Designing a minibinder against a Marinobacter dienelactone hydrolase domain

The target was a dienelactone hydrolase domain-containing protein from Marinobacter. The site combined an exposed strand edge, the face of a neighboring helix and the loops around them.

Target sequence: MVVSNSQLTTGRPCFLTPVGKLFGYLAHPSDSERHPAVLVIHENTGLNAHIEDLVRRFSEAGFVAFALDALALQGGTPADEDQARSMINSLDEGDNRDNYLASLDYLRTLPGTNGKVASVGFCWGGKVSGELAVADPDLDAAVIYYGKSPDSTRVPDITAPLLLHYGEQDERINSTVPEFQKALEQHGKRFSLHMYKGASHAFNNDSRKDRYDSIAATESWKRTISFLEEELIFGS

The starting binder, 74 residues long: MKIKIKAAKTASGNPNKLMIAFLVLPEDADEEAAIMDDPLVVQVNIPPDVKELDEEVLEKLIEEGKEPVKEHLQ

Predicted structure:
Amino acid sequence: MVVSNSQLTTGRPCFLTPVGKLFGYLAHPSDSERHPAVLVIHENTGLNAHIEDLVRRFSEAGFVAFALDALALQGGTPADEDQARSMINSLDEGDNRDNYLASLDYLRTLPGTNGKVASVGFCWGGKVSGELAVADPDLDAAVIYYGKSPDSTRVPDITAPLLLHYGEQDERINSTVPEFQKALEQHGKRFSLHMYKGASHAFNNDSRKDRYDSIAATESWKRTISFLEEELIFGS
Amino acid sequence: MKIKIKAAKTASGNPNKLMIAFLVLPEDADEEAAIMDDPLVVQVNIPPDVKELDEEVLEKLIEEGKEPVKEHLQ
């Protein structure tokens, strides 16, 4: 059920770690109820207006939503997209994973959450979402939008149910999917996989008119919200 | 300012980490009225030679976690 006419509270909180201050963009319903949490994982262009809009959309759907700025320890996402892309591509994968794991635990500590948390990642963030499903045995659900699959040898470590969204025309990303799907099936993992006919990479990014596919974006969003409700609210 | 612990929990994906949620309040604040305020969350390391996270070790780690909070508030 969409929270209609609800007022959102937004902010740019930080939390403190031994490696420094991590920060991002937070949105949640302006009420006194507890809500499940969603960690939104940005593309290789960093924490930008598109991602902040996604955070608000998750909050309108009834979630506490947070997007970590993956470049927090480097001063935050720069305005120049090419610079952001270069800096994100230079991140140490282990350090980055640890910062996202800390962000899941951050969400688990917030008083407005019900203790359930999922990751939803897009492009570069889709890969990170899969890596979190491998690394965090207590993750409640993971959603991948057009992201590279995790190493199939690590699939036995996944406990979270997965929802996987791919654009049919996304040849590079899709080349990683058959091996991942086989491993998921072989190890009895709960997942659903959707291939959107005619859709390209980044089909959900409505700031990219050359990539955006309104049919695929609408359909995948409905599936994502329904999946998160089933796993984070009704499945508890 | 007073720094009150709200919760502490071991990290799920980082086995040598402790997550501590602090309430940071004015000295005269009503702590009951602030129970739903957003905490300042701090991650601290659990030393690798710790075999058991007993009450004494936990209290030490919580006190260590206050130092970054104090520094942040300056």
């Amino acid at each position: 059920m969409v929270v209609s006419n609800s007022q959102l509270t937004t902010g740019r909180p930080c939390f403190l770690t031994p490696v420094g201050k991590l920060f991002g963009y937070l949105a949640h319903p302006s009420d006194s109820e507890r809500h499940p949490a969603v960690l939104v994982i940005h593309e290789n262009t960093g924490l930008n207006a598109h991602i902040e809009d996604l955070v608000r959309r998750f909050s309108e759907a009834g979630f506490v939503a947070f997007a970590l700025d993956a470049l927090a320890l480097q001063g935050g996402t720069p305005a120049d997209e090419d610079q952001a892309r270069s800096m994100i591509n230079s991140l140490d994968e282990g350090d980055n994973r640890d910062n996202y794991l800390a962000s899941l635990d951050y969400l688990r500590t917030l008083p407005g959450t019900n203790g359930k948390v999922a990751s939803v990642g897009f492009c570069w963030g889709g890969k990170v979402s899969g890596e979190l499903a491998v690394a965090d045995p207590d993750l409640d659900a993971a959603v991948i939008y057009y992201g590279k699959s995790p190493d199939s040898t690590r699939v036995p470590d996944i406990t979270a149910p997965l929802l996987l969204h791919y654009g049919e025309q996304d040849e590079r990303i899709n080349s990683t999917v058959p091996e991942f799907q086989k491993a998921l099936e072989q190890h009895g993992k709960r997942f659903s996989l959707h291939m959107y006919k005619g859709a390209s990479h980044a089909f959900n990014n409505d700031s990219r008119k050359d990539r955006y596919d309104s049919i695929a974006a609408t359909e995948s969003w409905k599936r994502t919200i329904s999946f998160l409700e089933e796993e984070l609210i009704f499945g508890s | 300012m007073k720094i009150k612990i709200k919760a502490a929990k071991t990290a799920s994906g980082n086995p040598n980490k402790l997550m501590i949620a602090f309430l940071v309040l004015p000295e005269d604040a009503d702590e009951e009225a602030a129970i739903m305020d957003d905490p300042l969350v701090v991650q601290v390391n659990i030393p690798p030679d710790v075999k058991e996270l007993d009450e004494e070790v936990l209290e030490k780690l919580i006190e260590e976690g206050k130092e970054p909070v104090k520094e942040h508030l300056q």

All structures and binding effects described here were computed, and none was observed experimentally.

At the start, V41 and Q43 in the binder's third strand made backbone hydrogen bonds with target L16, while binder L40, V42 and H72 gathered around that leucine. A binder loop carrying S12 and N14 reached the target's L101 and the acidic D105, D136 and D138. Each round modified the best design so far, called the reference, and was compared with it.

Round one combined N14D, K17E and H72F, and was strongly disfavored by the calculation. The binder could no longer be placed reliably, so there were no new contacts to read. Adding negative charge near an acidic surface may have been costly, as may replacing the helix histidine beside target L16.

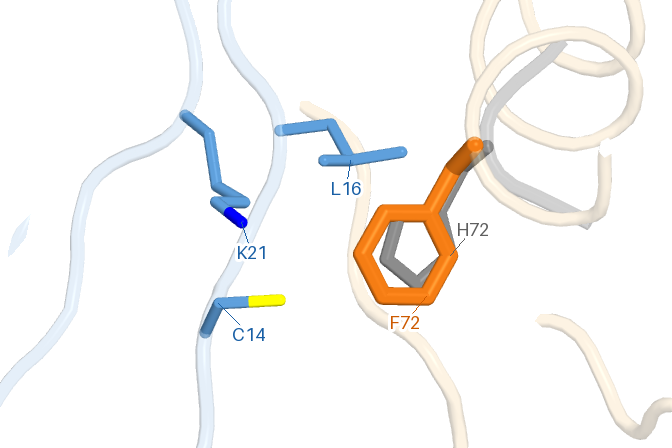
H72F near target C14, L16 and K21, with the old side chain gray, the new one orange and target residues blue. These views use one predicted model apiece and draw its polar contacts as dashes; the text follows the consensus of the predictions, so the two can differ.

Round two, A11R, I35G and Q43E, was expected to reduce affinity. Yet the loop arginine formed salt bridges with target D98 and D105, and binder E43 kept the strand pairing. Binder N45 lost target P18, while position 35 stayed out of contact. The new salt bridges apparently could not offset costs elsewhere.

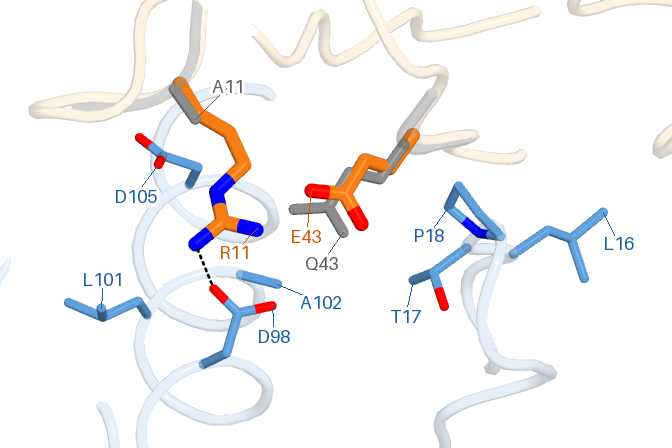
Q43E and A11R with target L16, T17, P18, D98 and D105.

With M36I, P68N and H72I, round three was expected to give a much weaker binder. Isoleucine 72 still met target L16, but isoleucine 36 only grazed target P111, where methionine had rested. Binder S12 also lost its backbone hydrogen bond to target D105 and rearranged its bonding to D138. No single substitution could be blamed.

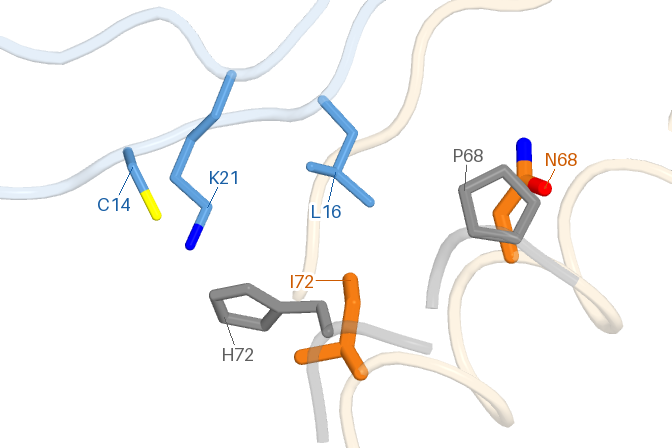
H72I and P68N beside target C14, L16 and K21.

Round four introduced G13M, N45I and H72L, which were expected to hurt considerably. Binder positions 45 and 72 kept their partners. The new loop methionine lay against target R108 and D138, while neighboring binder S12 lost its hydrogen bonds to target D105 and D138, suggesting that the added bulk displaced the loop.

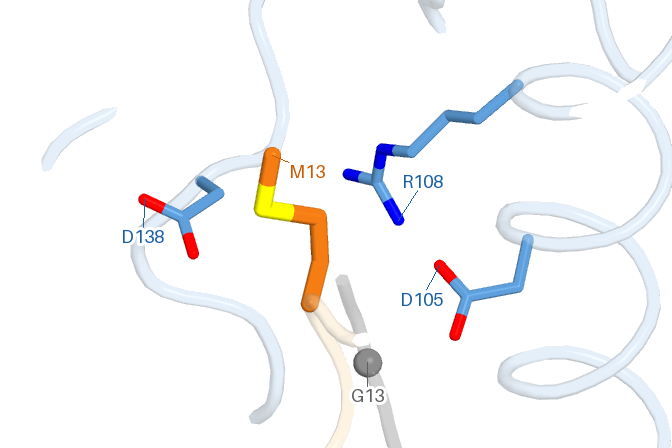
G13M with target D105, R108 and D138, the old binder overlaid on the new pose.

Round five paired N14L with I35T and was expected to enhance affinity. Asparagine 14 had contacted only target L101, whereas leucine spread across D98, L101 and A102. A nonpolar side chain suits a helix patch made of leucine and alanine. Since binder position 35 made no lasting contact either way, the leucine was the likelier cause, though it was not tested alone. This design became the reference.

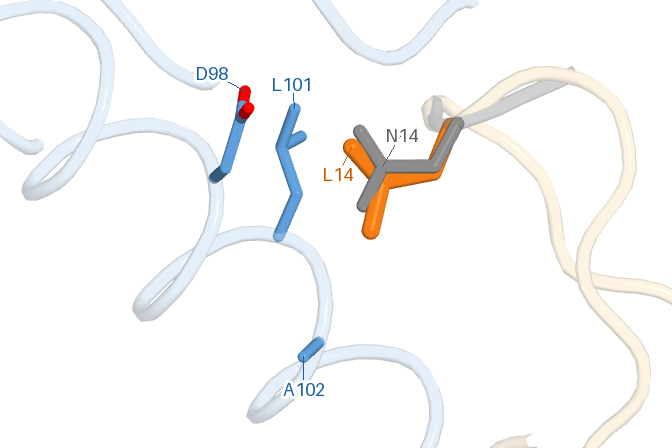
N14L against target D98, L101 and A102.

In round six, A11S and V69A were expected to leave affinity about unchanged. Binder S11 gained a hydrogen bond to target D105 as binder S12 lost one, plausibly an even trade. Helix position 69 remained on the fringe of target L16. Neither substitution was kept.

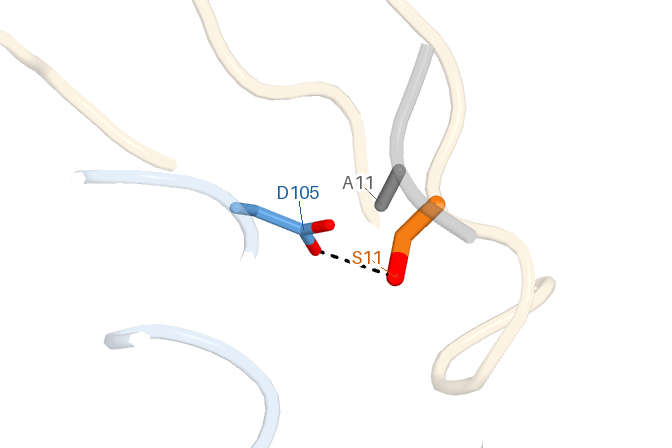
A11S beside target D105.

Round seven tried S12Y and P39G, and the calculation disfavored them. Tyrosine gave up the serine's hydrogen bonds to target D105 and D138, perhaps being too large for that turn. In the third strand, glycine offered nothing to replace the proline's contact with target P111.

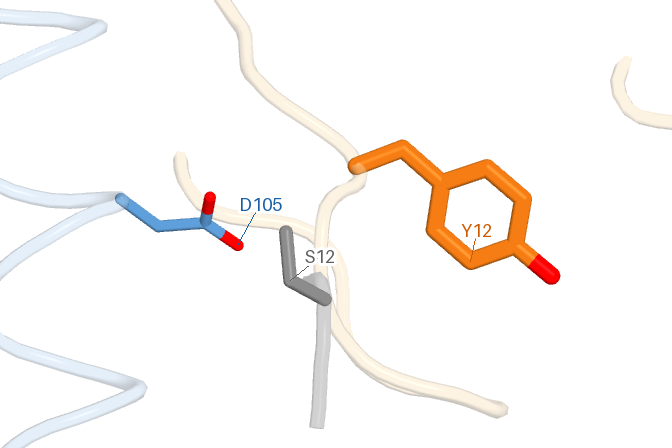
S12Y near target D105, the old binder overlaid on the new pose.

Round eight, G13L with V69S, was expected to reduce affinity sharply. The leucine reached target L101, D105 and D136, but the binder shifted on the site and its S12 lost hold of target D105 and D138. As with methionine, a large side chain at position 13 seemed to gain contacts at its neighbor's expense.

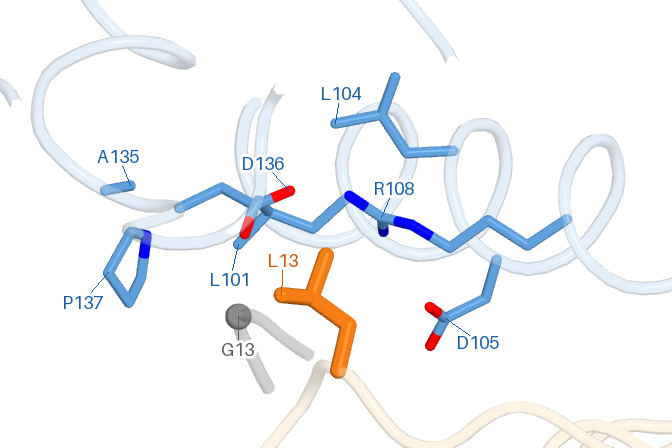
G13L among target L101, D105, R108 and D136.

Round nine brought K9R, S12G and P39Y, and was favored by the calculation. In the first strand, lysine 9 had only skimmed target R108. Arginine lay along R108 and T109 and hydrogen-bonded to the R108 backbone, despite the like charges. Binder G12 bonded to target D138 through its backbone, and Y39 took over the contact with target P111. The credit could not be divided, and all three substitutions entered the reference.

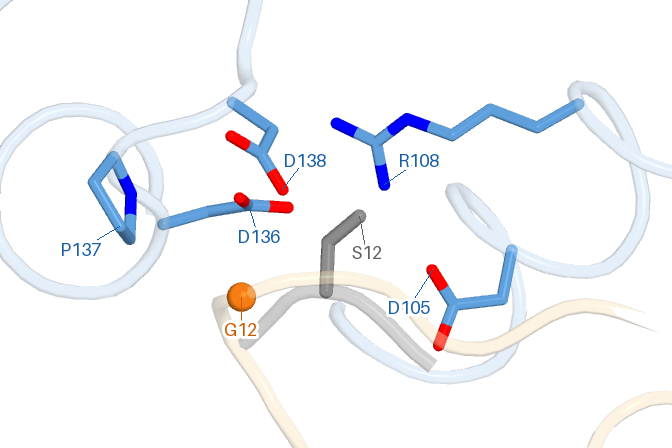
S12G with target D105, R108, D136, P137 and D138.

Round ten tested R9K and Y39F, which were expected to make little difference. Lysine kept the hydrogen bond to the target's R108 backbone, though with less packing, and phenylalanine still covered target P111. Neither the arginine nor the tyrosine hydroxyl therefore seemed essential. The reference stayed.

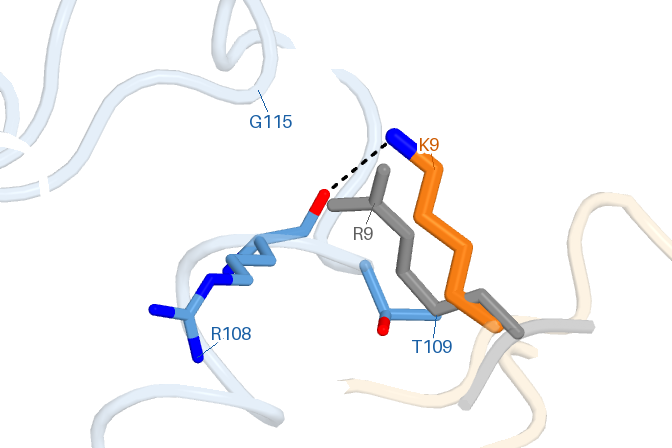
R9K near target R108, T109 and G115.

In round eleven, K6Y and G12S were neither favored nor disfavored by the calculation. Tyrosine 6 stayed on target P111 and added a hydrogen bond to target R34. Serine 12 recovered its bonds to target D105 and D138, but binder A11, M19 and A21 each lost a contact. Either small residue appeared workable at position 12, and the pair was not adopted.

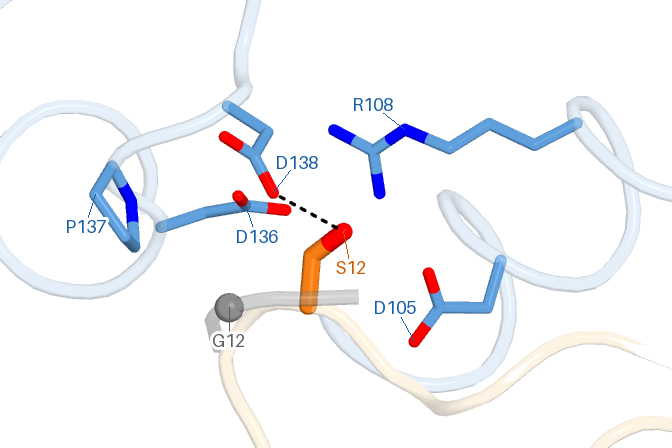
G12S with target D105, R108, D136, P137 and D138.

Round twelve combined A11G, G13K and V42N, and was expected to hurt. Removing the alanine's methyl group cost the contact with target R108. The lysine met target P137 without forming a salt bridge to the nearby aspartates, and binder G12 lost its bond to target D138. Asparagine 42 still touched target L16, but was probably a poorer partner for it than nonpolar valine.

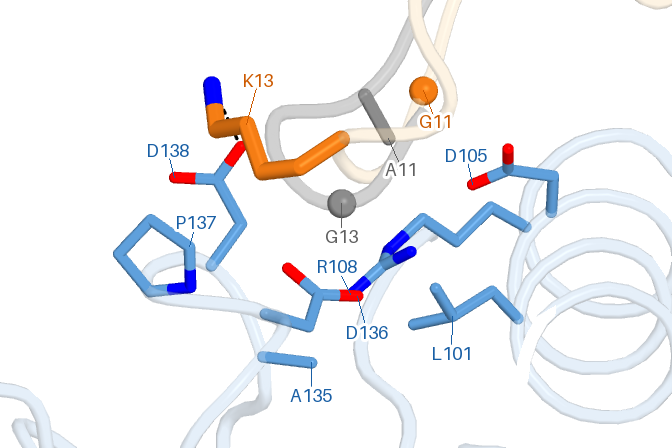
G13K and A11G near target D105, R108, P137 and D138.

L40Q and P68T, in round thirteen, were expected to bind about as well as the reference. Glutamine preserved the leucine's contact with target L16 and added a hydrogen bond to the target's C14 backbone, while threonine 68 also settled against L16. The extra contacts brought no predicted gain, perhaps because polar groups must shed water to make them, and the reference was retained.

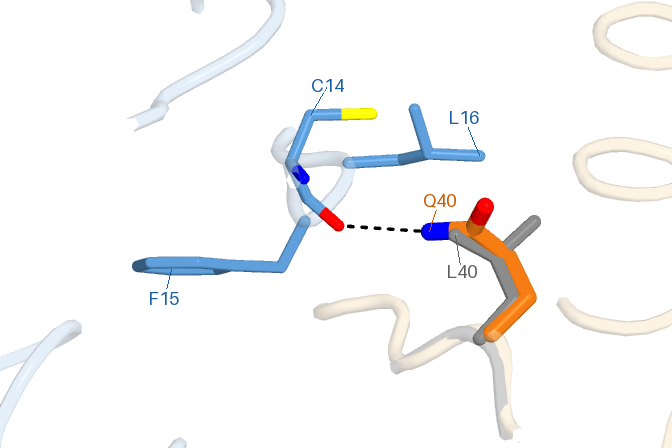
L40Q beside target C14, F15 and L16.

Round fourteen made A7P, G13N and M36I, with essentially no change in computed affinity. Asparagine 13 hydrogen-bonded to target D105 and D138, which may explain why it was tolerated where longer side chains had fared poorly. Isoleucine 36 kept the methionine's contacts with target H28, V64 and L110, although binder R9 and A11 no longer rested against target R108. None was carried forward.

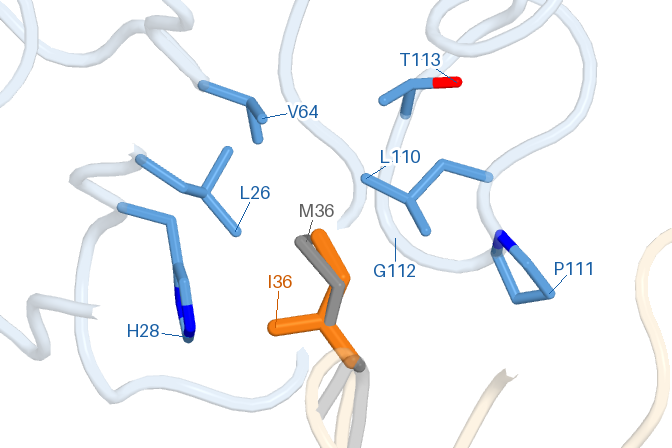
M36I among target H28, V64, L110 and P111.

Round fifteen paired R9K with Q43Y and was expected to give a far weaker binder. Tyrosine kept the backbone pairing with target L16 but left P18 and reached toward F15 and A102. Binder position 9 lost its hydrogen bond to target R108, and G12 its bond to target D138. Because R9K had been tolerated in round ten, the tyrosine was the likelier cause, possibly by wedging against the target helix.

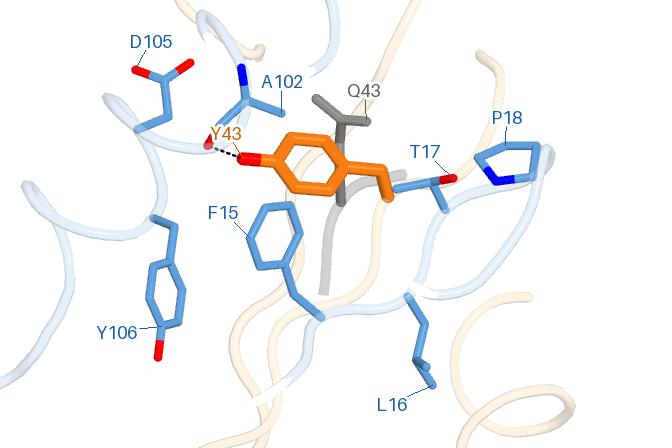
Q43Y with target F15, L16, T17, P18 and A102.

Round sixteen, M19R and V42L, was heavily disfavored by the calculation. From the second strand, methionine 19 had covered target A102, D105, Y106 and T109. Arginine gained a salt bridge to D105 and a hydrogen bond to T109, but abandoned A102 and Y106. That lost nonpolar packing was a plausible cause, though leucine 42, still against target L16, may have contributed.

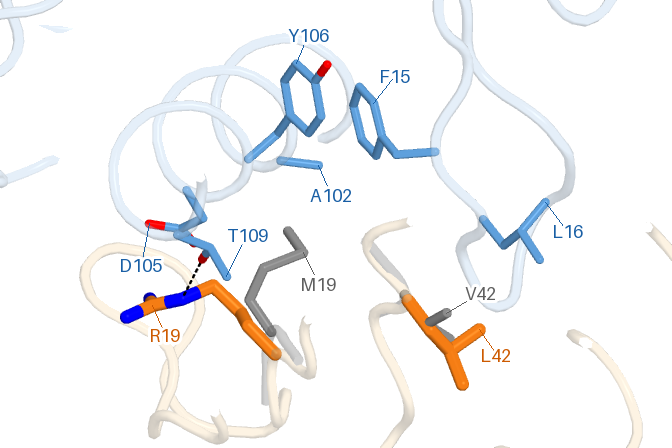
M19R and V42L with target L16, A102, D105, Y106 and T109.

The best design overall was the one from round nine, carrying K9R, S12G, N14L, I35T and P39Y. It was expected to be a much stronger binder than the start, and its interface was predicted with confidence.

Final sequence: MKIKIKAARTAGGLPNKLMIAFLVLPEDADEEAATMDDYLVVQVNIPPDVKELDEEVLEKLIEEGKEPVKEHLQ

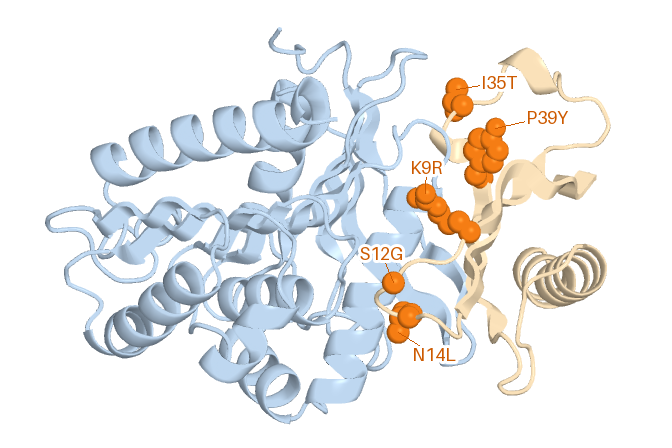
The final complex, with the target pale blue, the binder pale orange and side chains that differ from the start as orange spheres.

What did this target want from a binder? The predictions favored a strand paired with target L16 through binder V41 and Q43, with L40, V42 and H72 around that leucine. They favored nonpolar side chains on the target helix, supplied by binder L14 and M19. Around the target's L110 and P111 loop, they accepted methionine or isoleucine at binder position 36 and tyrosine or phenylalanine at 39. Arginine or lysine at binder position 9 could reach the target's R108 backbone, and the following loop did best with compact residues: alanine or serine at 11, glycine or serine at 12, and glycine or asparagine at 13.

Because substitutions always came in groups, the warnings remained inferences. The predictions went against designs with bulky side chains at binder positions 11 to 13, hydrophobic replacements for H72, or changes to V42 or Q43. They also went against both designs that placed arginine at binder position 11 or 19, despite salt bridges to the target's acidic helix. On this surface, they favored close nonpolar packing and a small, hydrogen-bonded loop.